Changing a nanobody against Rpo5

The target is DNA-directed RNA polymerase subunit Rpo5 from Pyrobaculum aerophilum.

Target sequence: MSRISLGVKEVTVIPREEAKELLKRMKLRPWQLPWIRASDPLAQKAGAKPGDVLKIVRESPTAGEAVVYRLVVPG

Starting nanobody, numbered sequentially along the chain: QVQLVESGGGSAQPGGSLRLSCAVSGSLSSDFAVGWFRQAPGKQRELVARISSRSGRTNYADSVKGRFTISRDNGWNTVYLQSNSLKPEDSAVYYCNVSNYVREPGILYTYWGQGTQVTVSS

The predicted pose of the binder on its target:
């Protein structure tokens, strides 16, 4: 397992309907999310394709979780 | 950071009521949500109810609409779940959750309590 999986508890592709609701709640258009390339090992682990929104749940040093959303882009 | 302590769980008869409390301490952002989730054995954790700090808007799972009510005190020190008309299907560990929204796009910080057991006899 590579270094990119350290502290990661979950990596999933969010269903389109769920991603749309999430972006609406955050007041973001999809391109305003930080990007991750489809070739990135985390994107590959989740089976993500360009246009998908990737949910990454990481352990937090303060006993909580950091939930990070990325737009999958070509490359 | 944020600490969450649930209380108020226990046993109930069908049709009964329980009031769950979540004591919230620590640093909440200016935009956060507090929710109740539950997890029965062998099942995924599911959202039960959530309340937004900014809008005051509440959301409920379809399975609890009309029976459960989420509320909070003025200072957000305690968030409640009033659970009425309980059914055996409501048996689960109930978790309090906080989601702190931050200015950086695409990130939120979540915190979970340790859970409180609710058991509704069949």

All structures and effects on binding here are computed, and none has been confirmed by experiment.

The first change to the binder is Y111V, and the predicted outcome is a decline in binding. Y111, in CDR3, rests against G64 in a strand of the target, whereas the valine mutant has no reliable pose. Glycine leaves its backbone exposed, and a flat ring probably covers it better than a short, branched side chain does. The starting design remains the current lead.

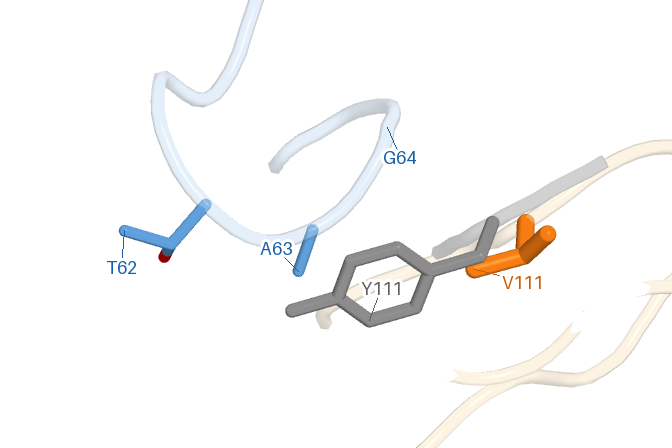
Y111V beside target T62, A63 and G64, with the old side chain gray, the new one orange and target residues blue. These views use one predicted model apiece and draw its polar contacts as dashes; the text goes by what most predictions agree on, which may be fewer bonds.

The E104R mutant's predicted affinity is about unchanged. Neither side chain at this CDR3 position makes lasting contact with the target, which likely explains why a charge reversal matters so little. The change is not kept.

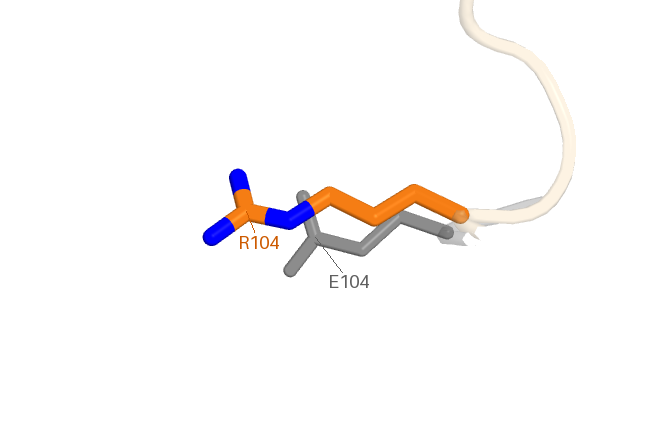
E104R, with no target residue close enough to draw.

With R54D and G106A together, the binder is predicted to fall far behind the current lead. R54, in CDR2, lies near the target's similarly charged K27, so aspartate looks reasonable there. G106, in CDR3, forms a backbone hydrogen bond with target Y69, and even a methyl group could crowd it. The mutant cannot be placed with confidence, and neither change can be singled out.

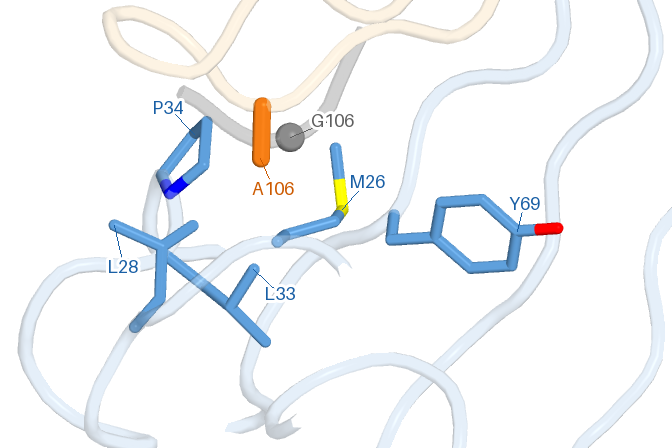
G106A among target M26, L28, L33, P34 and Y69.

Against the current lead, the mutant carrying Y101F and T110N is expected to be much the weaker binder. In CDR3, Y101 lies against target R25 and hydrogen bonds to it, while T110 bonds to target E65 through both backbone and side chain. Phenylalanine lacks the hydroxyl, and asparagine has a different reach from threonine. Either could matter, but no dependable pose emerges to tell them apart.

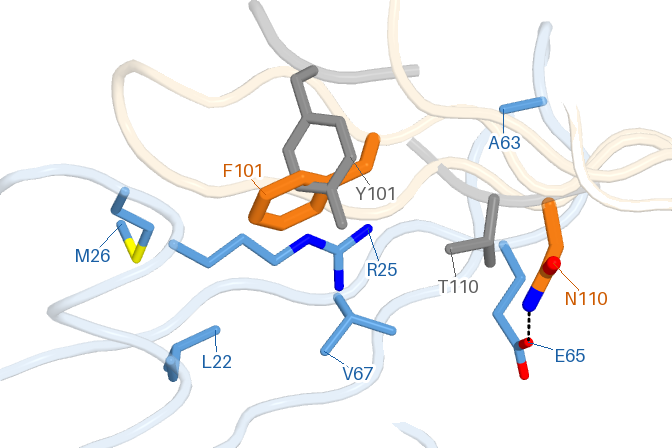
T110N and Y101F with target R25, M26, E65 and V67.

The modelled interaction of the R50Y and Y111R mutant loses a great deal of strength. Replacing R50 in CDR2 removes a positive charge near target R25, but replacing Y111 takes the ring off target G64. The mutant's position is uncertain. The loss fits the earlier sensitivity of position 111, although R50Y may contribute.

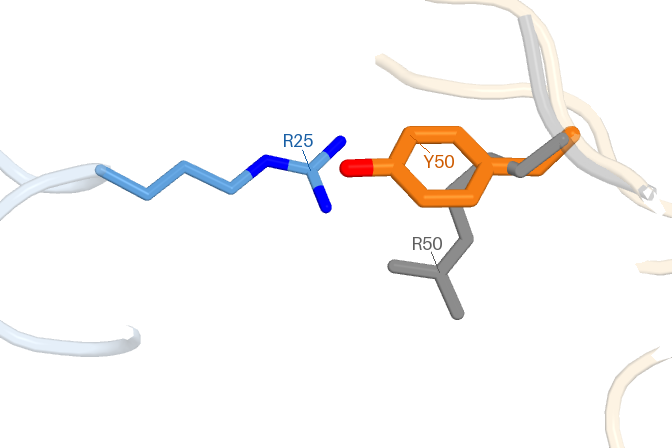
R50Y near target R25, laid onto the earlier design's pose.

Predicted binding strength for T110R is higher than for the current lead. Arginine keeps the backbone hydrogen bond to target E65 and turns threonine's side-chain hydrogen bond into a salt bridge. Its long stem also lies along target E65 and V67, and binder Y111 gains contact with target A63. These gains apparently outweigh the positive charge of nearby target K55. T110R becomes the current lead.

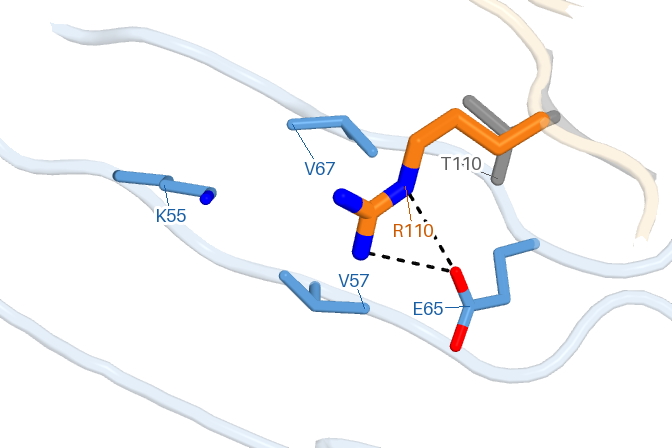
T110R with target K55, V57, E65 and V67.

The binder next receives A33E and I107L, and the predicted outcome is an improvement. In CDR1, A33 has no steady partner, whereas E33 sits against target R25 and forms a salt bridge with it. In CDR3, I107 is in firm contact with target V68, while L107 only brushes target M26, A66, V67 and V68. Binder R50 is no longer close to R25, and Y101 loses its hydrogen bond to that residue. The salt bridge is a plausible source of the gain, but the changes are not tested separately. Both join T110R in the current lead.

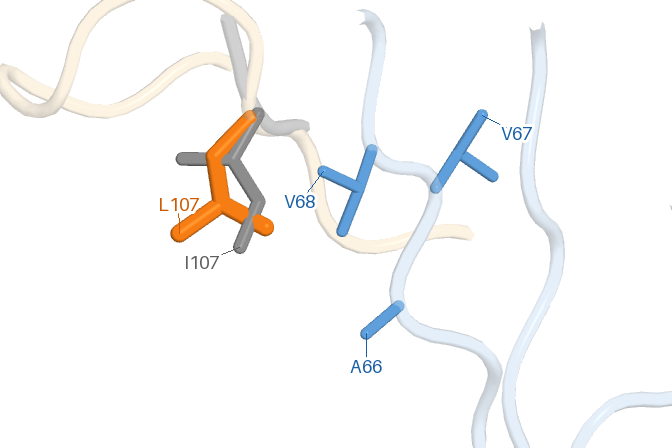
I107L beside target A66, V67 and V68.

The R110E mutant's computed affinity drops sharply. Binder R110 pairs with target E65, and glutamate would put a negative charge against that same acid. No convincing pose is found. Any attraction to target K55 seems too little to compensate, and R110 stays.

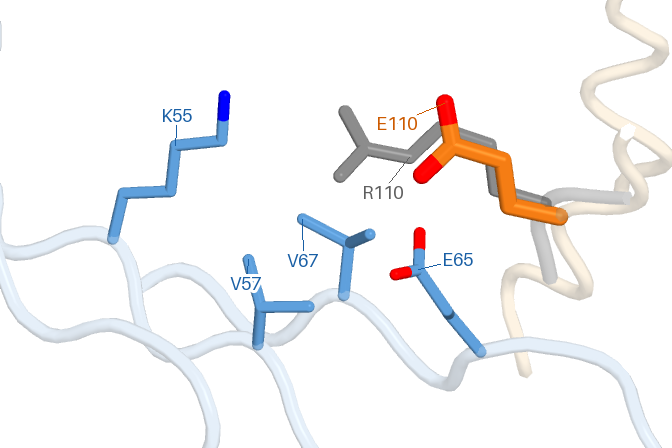
R110E laid onto the earlier design's pose, with target K55, V57, E65 and V67.

Given E33W and Y109N, the binder is predicted to perform far below the current lead. W33 still leans on target R25 but cannot make the salt bridge. In CDR3, Y109 covers target A66, whereas the smaller, polar N109 only grazes E65 and A66. A charge pair and a nonpolar contact are given up together, so the cost cannot be divided between them.

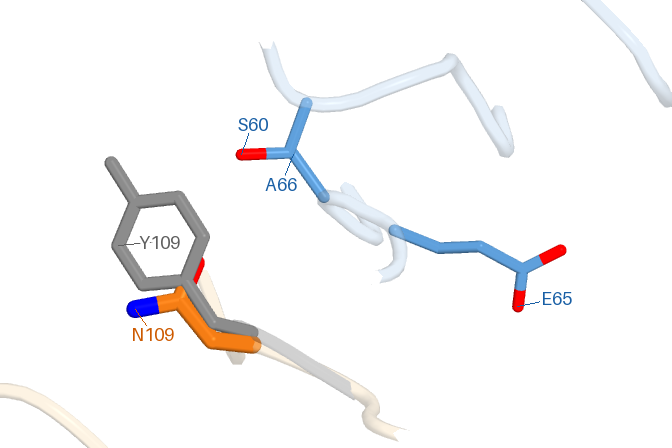
Y109N near target S60, E65 and A66.

Y101L is expected to bind about as well as the current lead. Leucine fits against R25 and M26 in a helix of the target, just as tyrosine does, suggesting that nonpolar bulk is enough here. Elsewhere, binder D31 in CDR1 loses a salt bridge to R25, S99 gains hydrogen bonds to it, and L108 picks up contact with target Y69. With no clear net gain, Y101 stays.

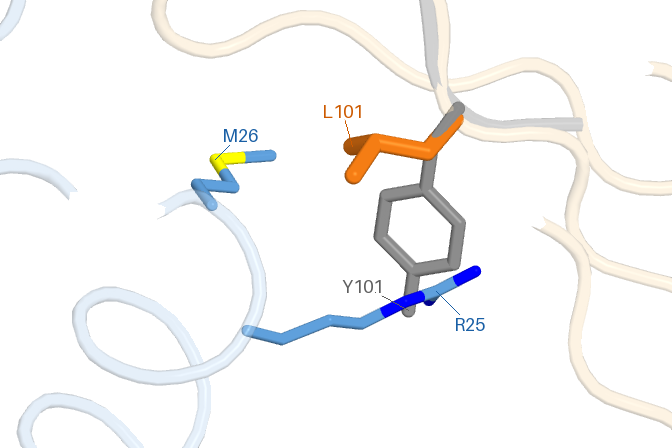
Y101L against target R25 and M26.

The predicted interaction of the Y101E and G106I mutant is far weaker than that of the current lead. Glutamate replaces the ring lying on target R25 and M26, while isoleucine adds a branched side chain where the binder's backbone bonds to target Y69. Lost packing and crowding are both possible, but the pose is too uncertain to show either.

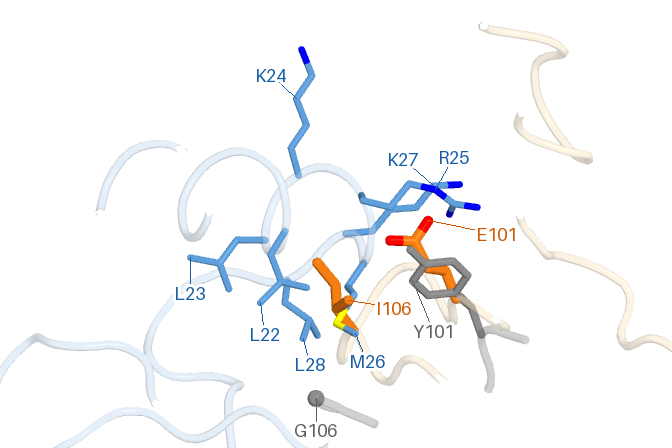
G106I and Y101E laid onto the earlier design's pose, with target residues L22 through L28.

Computed binding strength for P105S is much lower than for the current lead. The proline ring in CDR3 nestles against L28 in a loop of the target, while serine makes only glancing contact with L28 and P34. Binder S52 gains a hydrogen bond to target R25, but Y111 loses its contact with target G64. Proline probably supplies both a nonpolar surface and stiffness that holds CDR3 in shape.

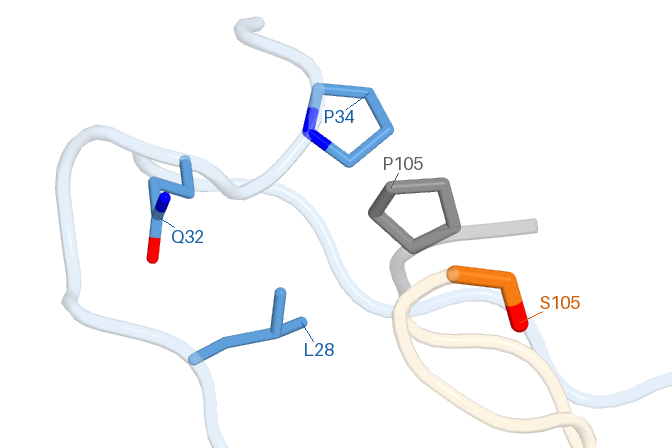
P105S near target L28, Q32 and P34.

The change Y109F has essentially no effect on predicted binding. Phenylalanine covers target A66 as tyrosine does, so the hydroxyl appears dispensable. The current lead keeps Y109.

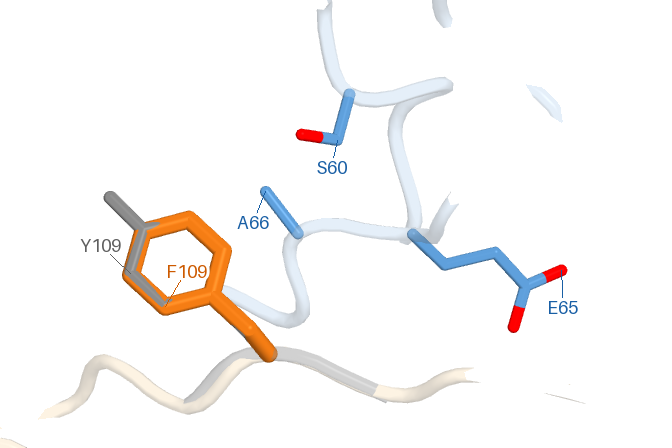
Y109F with target S60, E65 and A66.

The Y109I mutant's predicted affinity decreases. Isoleucine still reaches target A66, but contacts around target R25 shift: binder D31 loses its salt bridge, Y101 trades packing for a hydrogen bond, and the positive R50 comes close again. A flat ring at 109 may seat the binder better than a branched side chain, although the contact with A66 alone does not explain the difference.

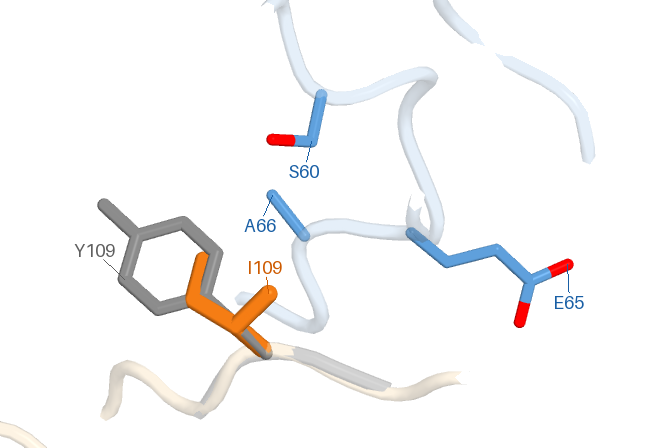
Y109I with target S60, E65 and A66.

With L108G, the binder is modelled as greatly underperforming the current lead. L108, in CDR3, both hydrogen bonds to the backbone of target V67 and presses against that residue. Glycine keeps the bond but loses the packing, and it makes the chain more flexible. Backbone pairing alone therefore seems insufficient here.

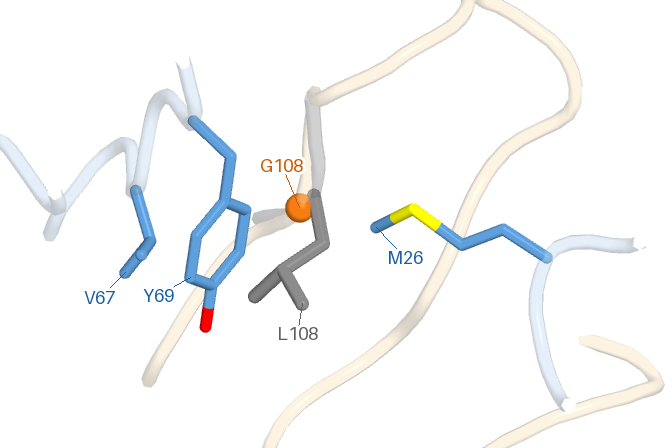
L108G near target M26, V67 and Y69.

Y101E on its own is predicted to be a weaker binder than the current lead. Glutamate forms a salt bridge with target R25 and still contacts M26, but the packing against R25 goes, as does the salt bridge from binder D31. With D31 and E33 already serving R25, another acid may simply compete. The decline is milder than when G106I accompanies it, which suggests that G106I carries a cost of its own.

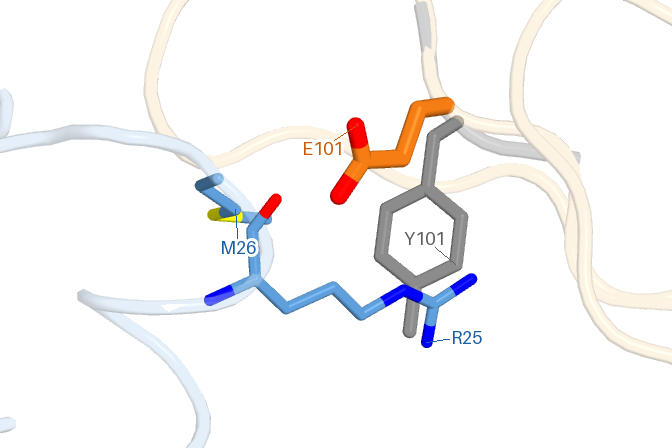
Y101E against target R25 and M26.

The computed interaction of R110I loses much of the current lead's strength. Isoleucine retains the backbone bond to target E65 and the contact with V67, but gives up the salt bridge and packing with E65. Binder E33 also stops packing against target R25. Taken with the threonine and glutamate results, this points to charge pairing with E65 as arginine's main advantage.

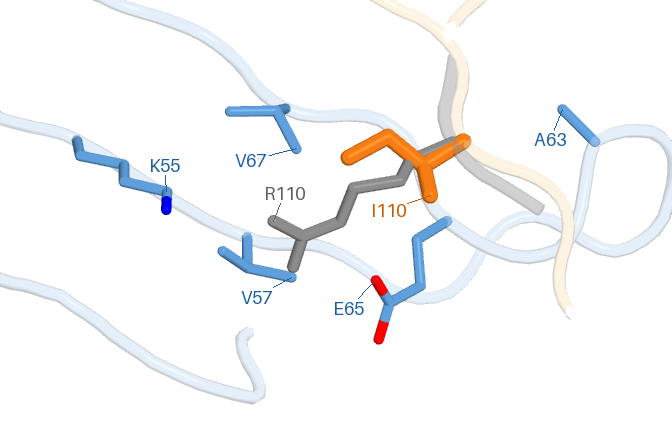
R110I with target K55, V57, A63, E65 and V67.

Predicted binding strength for Y109D is far below that of the current lead. Where tyrosine covers target A66, aspartate scarcely reaches it or E65. Aspartate is short and brings a negative charge close to the target's glutamate, both likely drawbacks at a position that accepts tyrosine and phenylalanine equally.

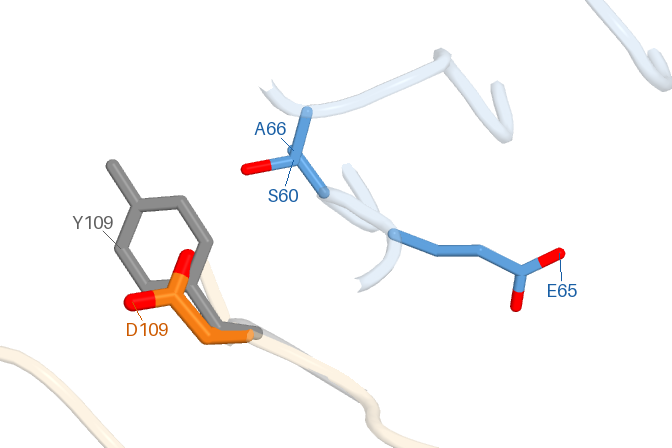
Y109D with target S60, E65 and A66.

The binder receives Y101G and Y111L, and the predicted outcome is a steep decline. Glycine removes the side chain lying on target R25 and M26, and leucine replaces the ring over target G64. No trustworthy pose results. Both positions have proved sensitive to single changes, so either or both may be responsible.

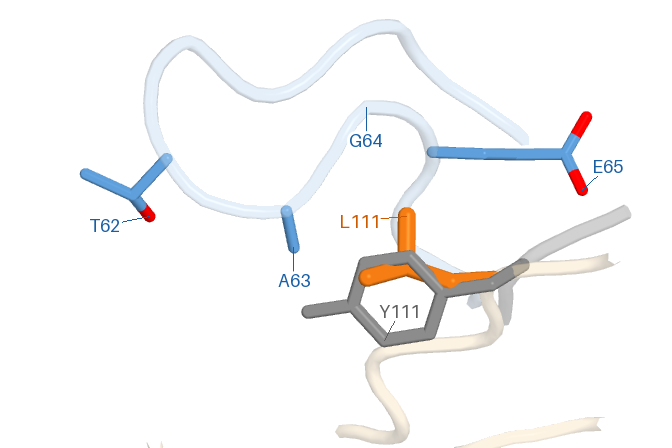
Y111L near target T62, A63, G64 and E65.

The best design overall carries A33E, I107L and T110R. It is predicted to bind far better than the starting nanobody, with moderate confidence in the modelled interface.

Final sequence: QVQLVESGGGSAQPGGSLRLSCAVSGSLSSDFEVGWFRQAPGKQRELVARISSRSGRTNYADSVKGRFTISRDNGWNTVYLQSNSLKPEDSAVYYCNVSNYVREPGLLYRYWGQGTQVTVSS

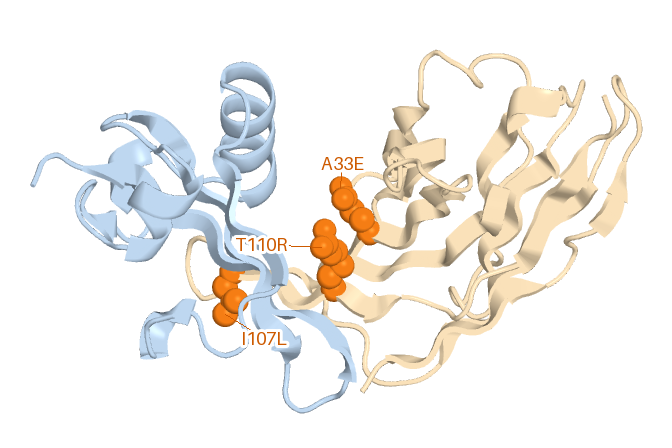
The final complex, with the target pale blue, the binder pale orange and the side chains that differ from the start shown as orange spheres.

For this target, the predictions favor a CDR3 that runs along the strand from G64 to Y69, with binder residues 106, 108 and 110 bonding to the backbone of target Y69, V67 and E65. Side chains then secure that pairing. The preferred ones are leucine at 108 against target V67, tyrosine or phenylalanine at 109 over A66, arginine at 110 paired with E65, and tyrosine at 111 over G64. Proline at 105 adds contact with target L28. Glycine is the safest choice at 106, though its replacements are tested only alongside other changes.

The other favored anchor is the target helix bearing R25 and M26. It suits a bulky uncharged side chain, tyrosine or leucine, at binder position 101, with the CDR1 acids D31 and E33 meeting R25, although the benefit of E33 is not separated from that of L107. Position 104 tolerates either charge. The predictions argue against acids at 101, 109 and 110, against isoleucine at 109 or 110, and against shrinking the side chains at 105, 108 or 111.